# Reshaping a nanobody against an archaeal HEPN domain

The surface that this nanobody covers on its target, an archaeal HEPN domain-containing protein, is mostly helical, with aspartates and glutamates set among hydrophobic side chains. Every structure and outcome here is predicted, and none rests on a binding measurement.

Target sequence: MDRVDYHLAEADERLETARILLDHKRPKDAIGRAYYAMYHAARAILLTRDISPRTHKGLIQKFGEVFVKTELVSKKYSVLLSKAESLREMADYDVIHKFTMEEAEVIVSDADKFIEKIEKILEKEG

Starting nanobody: DVQLVESGGGSVQAGGSLRLSCAASGKTDSIYIMGWFRQAPGKEREGVAAGYRPGGRTYYADSVKGRFTVSLDNAENTVYLQMNSLKPEDTALYYCAANPGYSYKVLRPEVYDYWGQGTQVTVSS

Modelled complex:
């Protein structure tokens, strides 16, 4: 399995884990998994451009620079990725914030749309 | 081992519709992706539509987008292809395929381990 396939397989696995966590009413954990699903999908497509960011911020910045600025994807996909990372950071760090099931469902749906877009691009280019 | 059996092929006039079915049996719990492929005489086998069993994401060849719909029934281990607005160029032997592993290349025939025998679709003017 090459590195692109590896990251997309990881993305899909993390998304399925997020769905299981929603089924068990664990919105905080589902948000974290949904972000990492998007993270792996973004890493996969950046690898096809020989770009391997070392940080979450670097990954989000390079995704916007390479795919959004060049209009290969619409700006909304960069917004989805940034939103998910911010929520994952809040889930990890903000002990007071309570996440609702509705919030988690939105982020899991966003991750599904993000992965779908990446898969469509890669299937056409491959 | 997985066995795939297609049904629903036949002859139809241009503009018509057909629905293909593919029932999977055997070690079906391992199937990750299922797809439809077609081959016209003298041409290479080409991907038509495919879907992931987890999450239900689906993909289509550009030539059928908007006209064909693939759907997966995980409870019945069955994949369907609804073909609307059929054209003579859709005439081909249609194959069902399945694979136990992930790949983003879901419309590429070399990705798939298991294949059905094919069902003929003929679209006349």
């Amino acid at each position: 399995m090459d590195r692109v396939d590896y990251h997309l397989a990881e993305a899909d696995e993390r998304l399925e884990t997020a769905r299981i966590l929603l089924d068990h009413k664990r919105p905080k954990d589902a948000i974290g998994r949904a972000y990492y699903a998007m993270y792996h999908a973004a890493r996969a497509i950046l690898l096809t451009r020989d770009i391997s960011p070392r940080t979450h911020k670097g990954l989000i910045q390079k995704f916007g620079e390479v795919f959004v600025k060049t209009e290969l994807v619409s700006k909304k996909y960069s917004v989805l990725l940034s939103k998910a990372e911010s929520l994952r950071e809040m889930a990890d760090y903000d002990v007071i914030h309570k996440f609702t099931m509705e919030e988690a469902e939105v982020i899991v749906s966003d991750a599904d749309k993000f992965i779908e877009k990446i898969e469509k691009i890669l299937e056409k280019e491959g | 081992d997985v066995q795939l059996v297609e049904s629903g092929g036949g002859s139809v006039q241009a503009g018509g519709s057909l629905r293909l079915s593919c029932a999977a049996s055997g070690k079906t719990d391992s199937i990750y992706i299922m797809g439809w492929f077609r081959q016209a005489p003298g041409k290479e086998r080409e991907g038509v539509a495919a879907g992931y069993r987890p999450g239900g994401r689906t993909y289509y060849a550009d030539s059928v987008k908007g006209r064909f719909t693939v759907s997966l029934d995980n409870a019945e281990n069955t994949v369907y292809l609804q073909m609307n607005s059929l054209k003579p160029e859709d005439t081909a032997l249609y194959y069902c395929a399945a694979n136990p592993g992930y790949s983003y290349k879901v419309l590429r025939p070399e990705v798939y381990d298991y294949w059905g025998q094919g069902t003929q679709v003929t679209v006349s003017s």

Residues are numbered sequentially along each chain, not by an antibody scheme. Each round makes replacements in the best design so far, called the reference, and is judged against it.

## Round 1: Y32R+S103R

Y32R+S103R is predicted to weaken binding greatly. In the reference, Y32 of CDR1 hydrogen-bonds to target D12, while S103 of CDR3 only grazes target D5. Arginines might seem natural partners for these acids, yet the variant has no reliable modelled pose, and either replacement could be responsible.

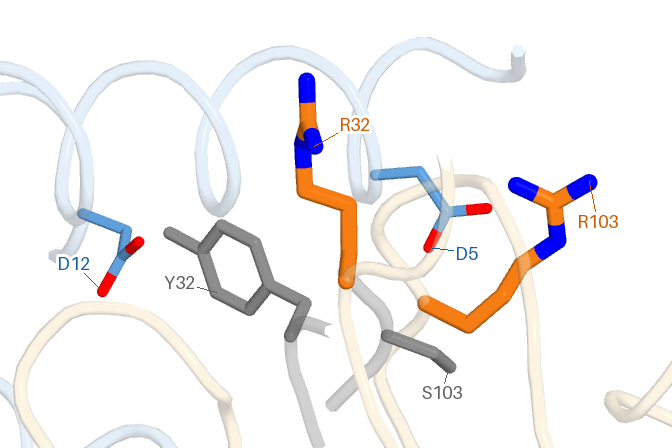
Y32R+S103R near target D5 and D12, with old side chains gray, new ones orange and target residues blue. These views use one predicted model apiece and draw its polar contacts as dashes; only those that persist from model to model count as bonds in the text.

## Round 2: Y104R+L107T

The predicted effect of Y104R+L107T, both in CDR3, is negative. Y104 lies against target V4, D5, L8 and L122, and binder L107 against target E123. The variant cannot be placed with confidence, perhaps because a charge suits the first, largely hydrophobic patch poorly.

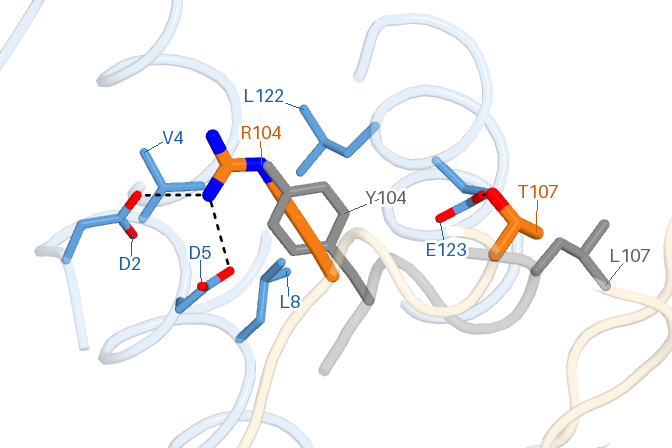
Y104R+L107T beside target V4, D5, L8, L122 and E123.

## Round 3: R57K+S103Y

R57K+S103Y is expected to hurt badly. R57 in CDR2 forms salt bridges with target D12, D112 and E119, and the variant finds no dependable pose. Lysine keeps the charge but may span these acids less well than arginine's broad tip. Added bulk at binder position 103 is another suspect.

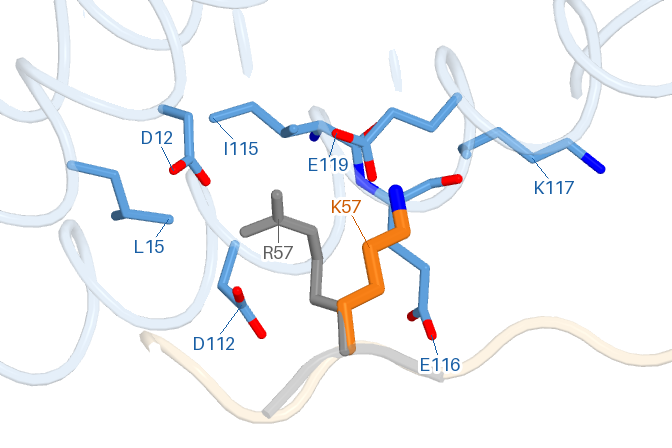
R57K, laid onto the reference pose, near target D12, D112 and E119.

## Round 4: Y32H+Y52K

Y32H+Y52K leaves predicted binding about unchanged. Where Y52 of CDR2 rests on target E119, lysine forms salt bridges with both D12 and E119. Histidine, however, loses Y32's hydrogen bond, and binder Y59, Y104 and L107 shed some packing. Gains and losses may cancel, and the starting design remains the reference.

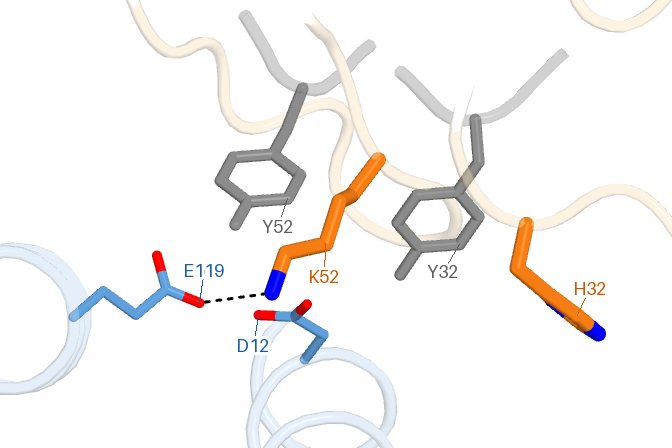
Y32H+Y52K with target D12 and E119.

## Round 5: G55T+Y102S

With G55T+Y102S, the modelled interface deteriorates sharply, leaving no trustworthy pose. Y102 in CDR3 covers target L8 and A9 and hydrogen-bonds to E119, a reach that serine probably lacks. G55 in CDR2 only brushes target E16 and R19, but threonine could crowd its loop.

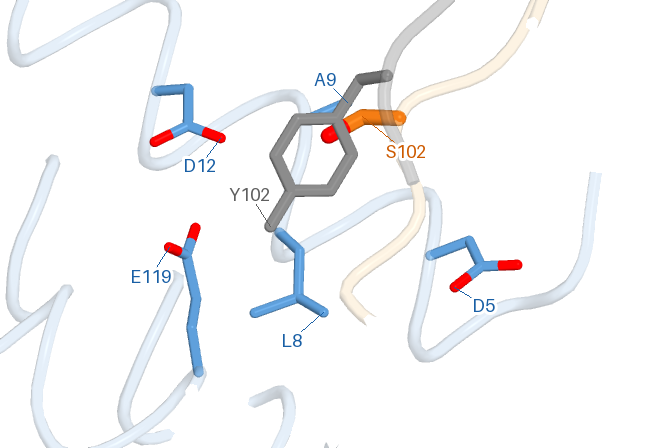
Y102S near target L8, A9 and E119.

## Round 6: R57W+K105F

R57W+K105F has a strongly negative predicted effect. Tryptophan cannot reproduce R57's salt bridges, a plausible reason why no clear binding mode emerges. K105 in CDR3 hardly reaches target E123, and the effect of replacing it cannot be separated here.

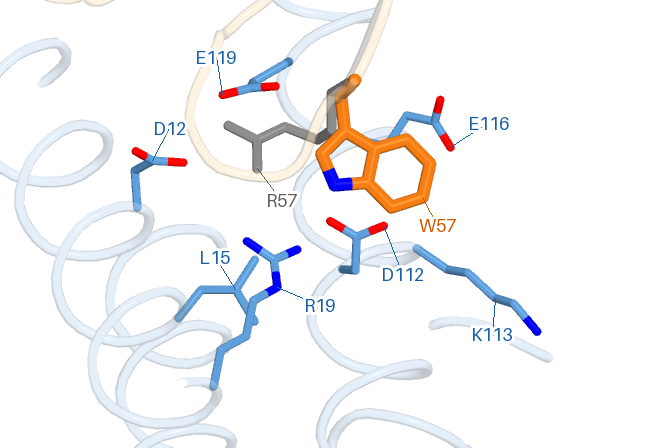
R57W, superposed on the reference pose, with target D12, D112, E116 and E119.

## Round 7: V106S+L107F

Binding is predicted to weaken severely with V106S+L107F. Both CDR3 residues sit by target E123, V106 at the edge of contact and L107 resting against it. The pose becomes uncertain, and these modest contacts do not explain so large a loss.

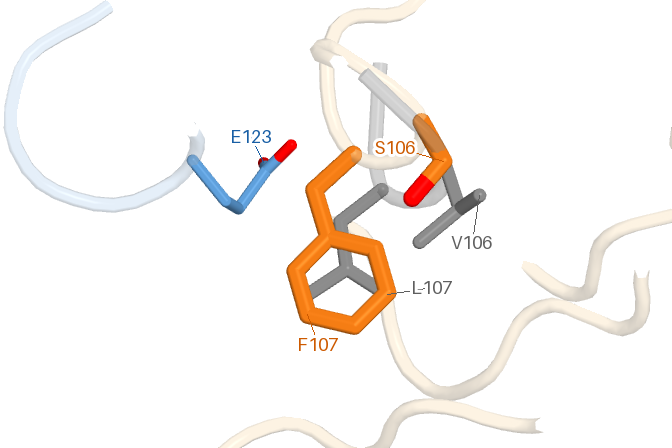
V106S+L107F beside target E123.

## Round 8: Y32L+R57Y

Y32L+R57Y is expected to hurt a great deal. Leucine cannot make Y32's hydrogen bond to target D12, and tyrosine lacks the charge that R57 offers the same acid and its neighbours. Losing these polar links may be why the variant has no convincing placement.

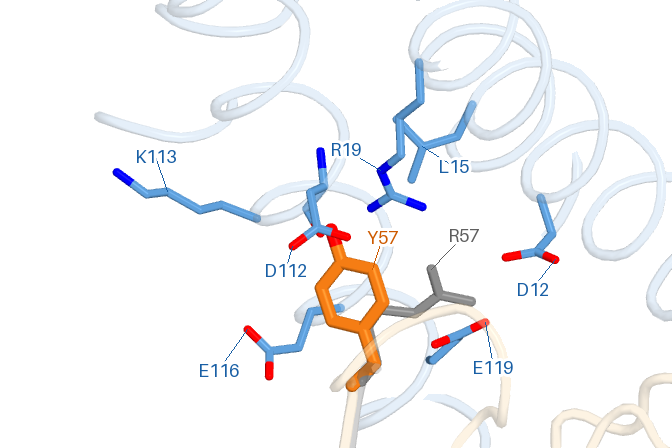
R57Y, laid onto the reference pose, near target D12, D112 and E119.

## Round 9: Y102D+Y104V

The modelled interface deteriorates drastically with Y102D+Y104V. Both CDR3 rings over target L8 disappear, and no reliable pose remains. The shorter side chains probably leave that patch uncovered, while aspartate brings a negative charge toward an acidic surface.

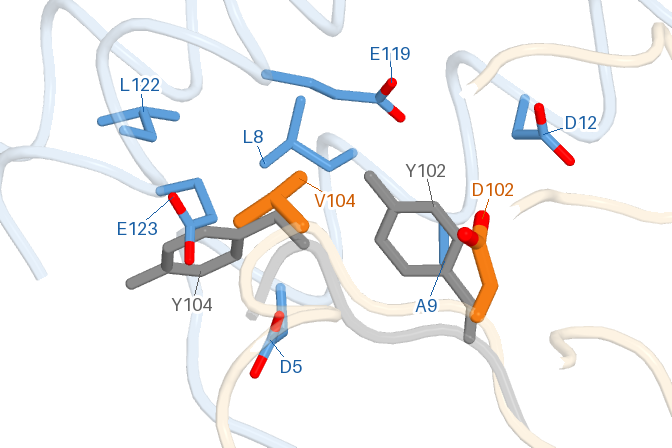
Y102D+Y104V, overlaid on the reference pose, with target D5, L8, A9 and L122.

## Round 10: Y59N+L107I

Y59N+L107I is predicted to weaken binding substantially. Y59 in CDR2 hydrogen-bonds to target E119 and lies along E119 and K120. Asparagine may be too short for this, and isoleucine's branching may alter the fit against target E123, but the pose is too uncertain to tell.

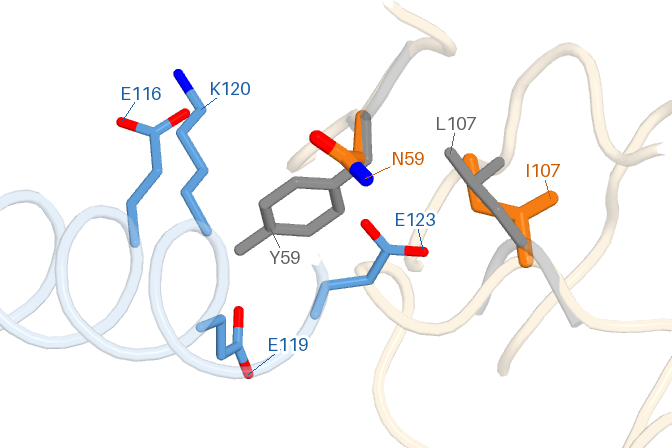
Y59N+L107I, placed on the reference pose, near target E119, K120 and E123.

## Round 11: R57P

On its own, R57P has a large negative predicted effect. Proline removes the charge serving target D12, D112 and E119 and also constrains the backbone. No dependable pose survives, so the position matters, whether through salt bridges, loop shape or both.

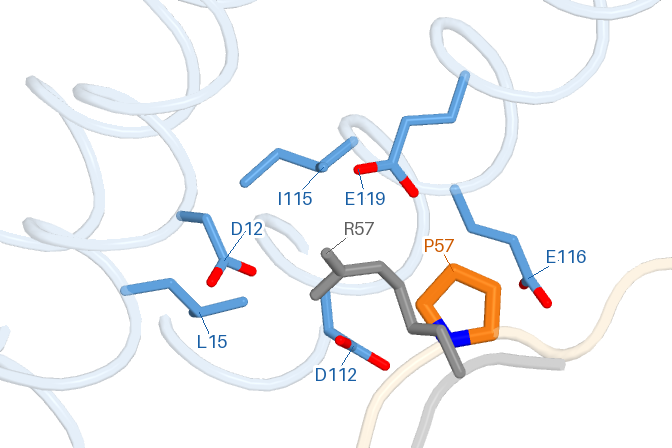
R57P, laid onto the reference pose, among target D12, D112 and E119.

## Round 12: S103L

S103L alone is expected to hurt severely. Serine's glancing contact with target D5 does not explain why the pose becomes unreliable. CDR3 may need a small residue here, which would also fit the arginine and tyrosine variants of rounds 1 and 3.

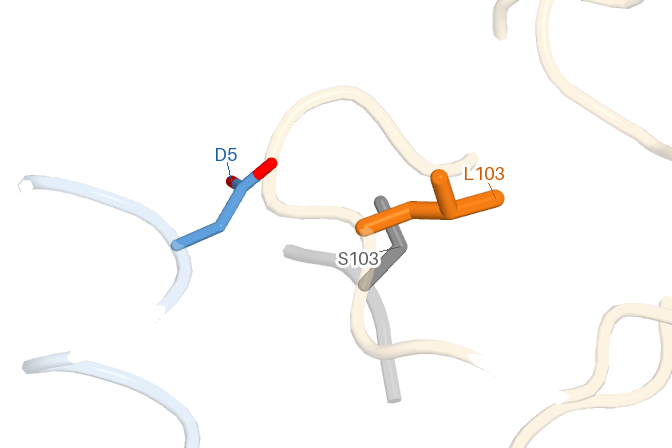
S103L next to target D5.

## Round 13: Y52R+G56R

Y52R+G56R is predicted to strengthen binding and becomes the reference. R52 trades tyrosine's packing on target E119 for salt bridges to D12 and E119. Binder G56 has no steady contact, whereas R56 lies along target E16 and R19 and pairs with the charges of E16 and D23.

Nearby, binder P54 settles against target D12 and E13, and binder G55 gains a backbone hydrogen bond to D12, although binder R57 and Y59 lose some packing. Engaging more acids probably drives the gain, but neither replacement is tested alone.

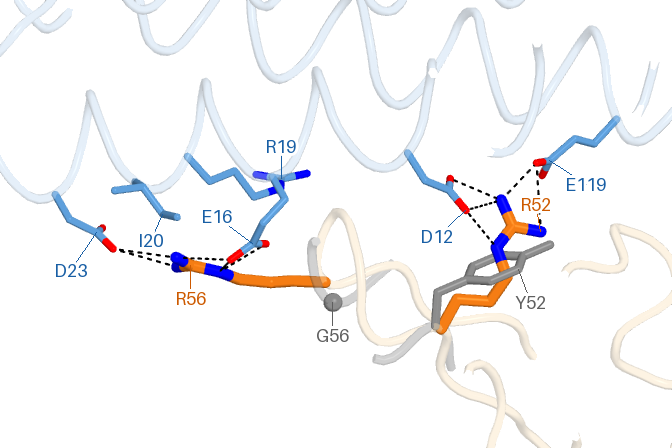
Y52R+G56R, with the old binder laid onto the new pose, near target D12, E16, D23 and E119.

## Round 14: Y102H

Y102H makes the modelled interface deteriorate greatly. In the new reference, Y102 covers target D5, L8 and A9 and hydrogen-bonds to E119. Histidine yields no credible pose, suggesting that its smaller, more polar ring cannot fill this site.

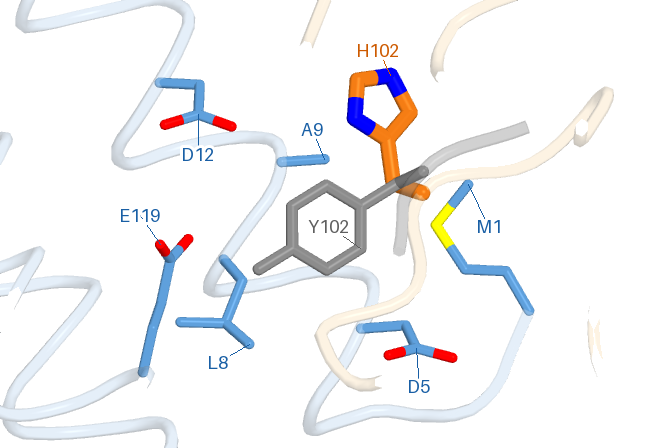
Y102H with target D5, L8, A9 and E119.

## Round 15: K105Y

K105Y is expected to help, and it is carried forward. Lysine only skims target E123 and G126, while tyrosine rests against E123. Even beside an acid, a ring that makes contact appears more useful than a charge that forms no salt bridge.

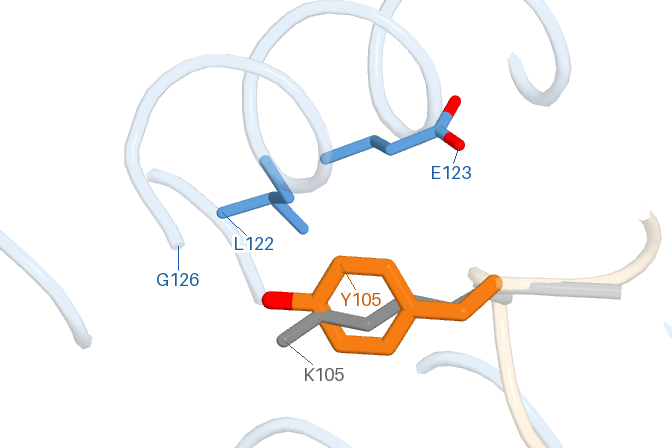
K105Y near target L122, E123 and G126.

## Round 16: Y32L+G55Y

The predicted effect of Y32L+G55Y is strongly negative, with no secure pose. The backbone of G55 now hydrogen-bonds to target D12, E16 and R19, an approach that probably leaves little room for a ring. Leucine also gives up Y32's hydrogen bond, so the cause may be shared.

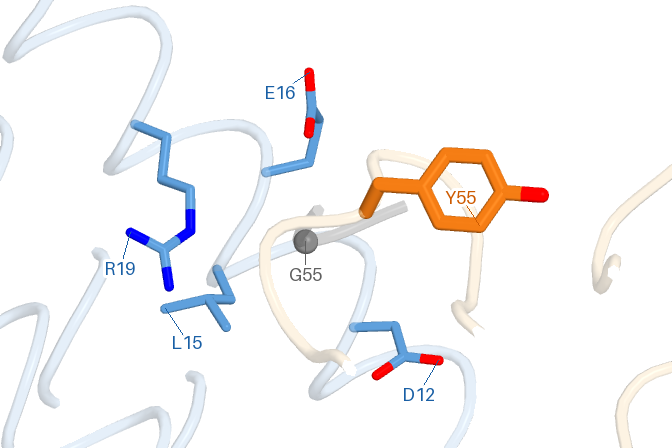
G55Y, superposed on the reference pose, beside target D12, E16 and R19.

## Round 17: P54R+R57N

P54R+R57N is predicted to weaken binding by a wide margin. R54 keeps proline's packing and adds a salt bridge to target E13. N57, though, offers just a hydrogen bond to target E119, in place of salt bridges to D12, D112 and E119 and packing against L15 and I115. Binder R56 also loses its bridge to target D23. The new charge pair apparently cannot repay these losses.

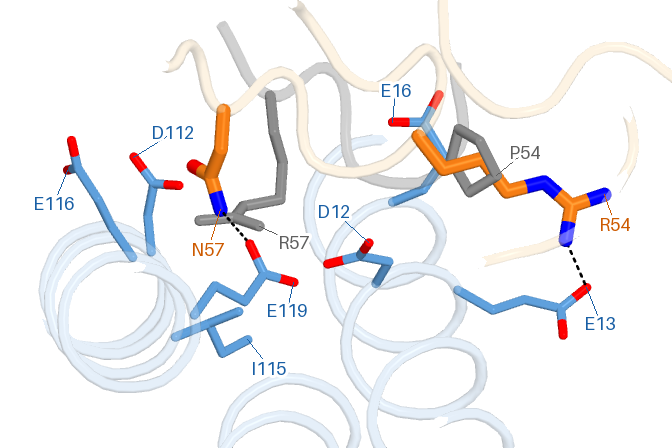
P54R+R57N with target D12, E13, D112 and E119.

## Round 18: Y32R+Y104L

The modelled interface improves with Y32R+Y104L, and both replacements are kept. R32 exchanges the hydrogen bond to target D12 for a salt bridge to E13. L104 leaves target L8 but stays against E119, L122 and E123.

Binder R57 and Y59 regain some packing, while R57 loses its bridge to target D12 and binder Y102 its hydrogen bond to target E119. Neither replacement can claim the gain alone, but the accommodation of R32 casts further suspicion on S103R in round 1.

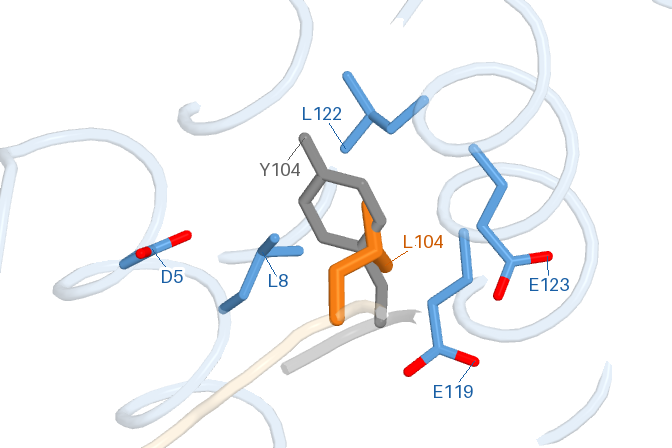
Y104L near target L8, E119, L122 and E123.

## The resulting design: Y32R+Y52R+G56R+Y104L+K105Y

The best design combines rounds 13, 15 and 18 and is predicted to bind far better than the start, with a confidently modelled interface.

Final nanobody: DVQLVESGGGSVQAGGSLRLSCAASGKTDSIRIMGWFRQAPGKEREGVAAGRRPGRRTYYADSVKGRFTVSLDNAENTVYLQMNSLKPEDTALYYCAANPGYSLYVLRPEVYDYWGQGTQVTVSS

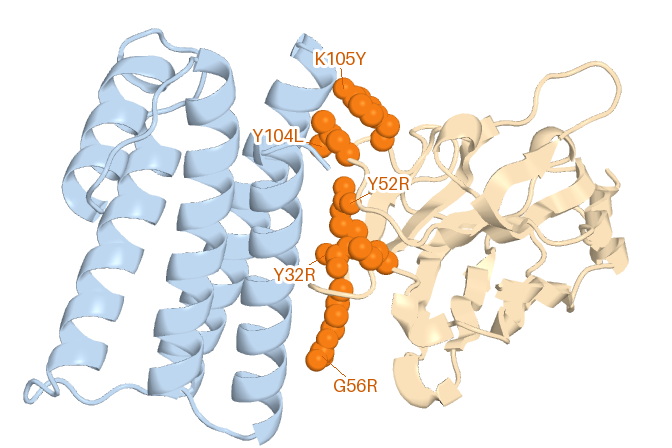
The final complex, with the target pale blue, the binder pale orange and side chains that differ from the start as orange spheres.

## What this target wants from a binder

The predictions favor arginines placed where they reach the target's acids. In CDR2, R52 pairs with target D12 and E119, R56 with E16 and D23, and R57 with D112 and E119. R32 of CDR1 adds target E13. Glycine at binder position 55 appears to let the backbone meet the helix, while P54 and Y59 supply packing and Y59 a hydrogen bond.

In CDR3, they favor uncharged packing residues: tyrosine at 102 over target D5, L8 and A9, leucine or tyrosine at 104 against target L122, and tyrosine at 105 on target E123.

They argue against replacing binder R57 or Y102 and against enlarging S103. Changes to binder G55, Y59, V106 and L107 also fare poorly, though these are tested only in pairs. Positive charge is expected to help where it forms salt bridges and leaves this core intact.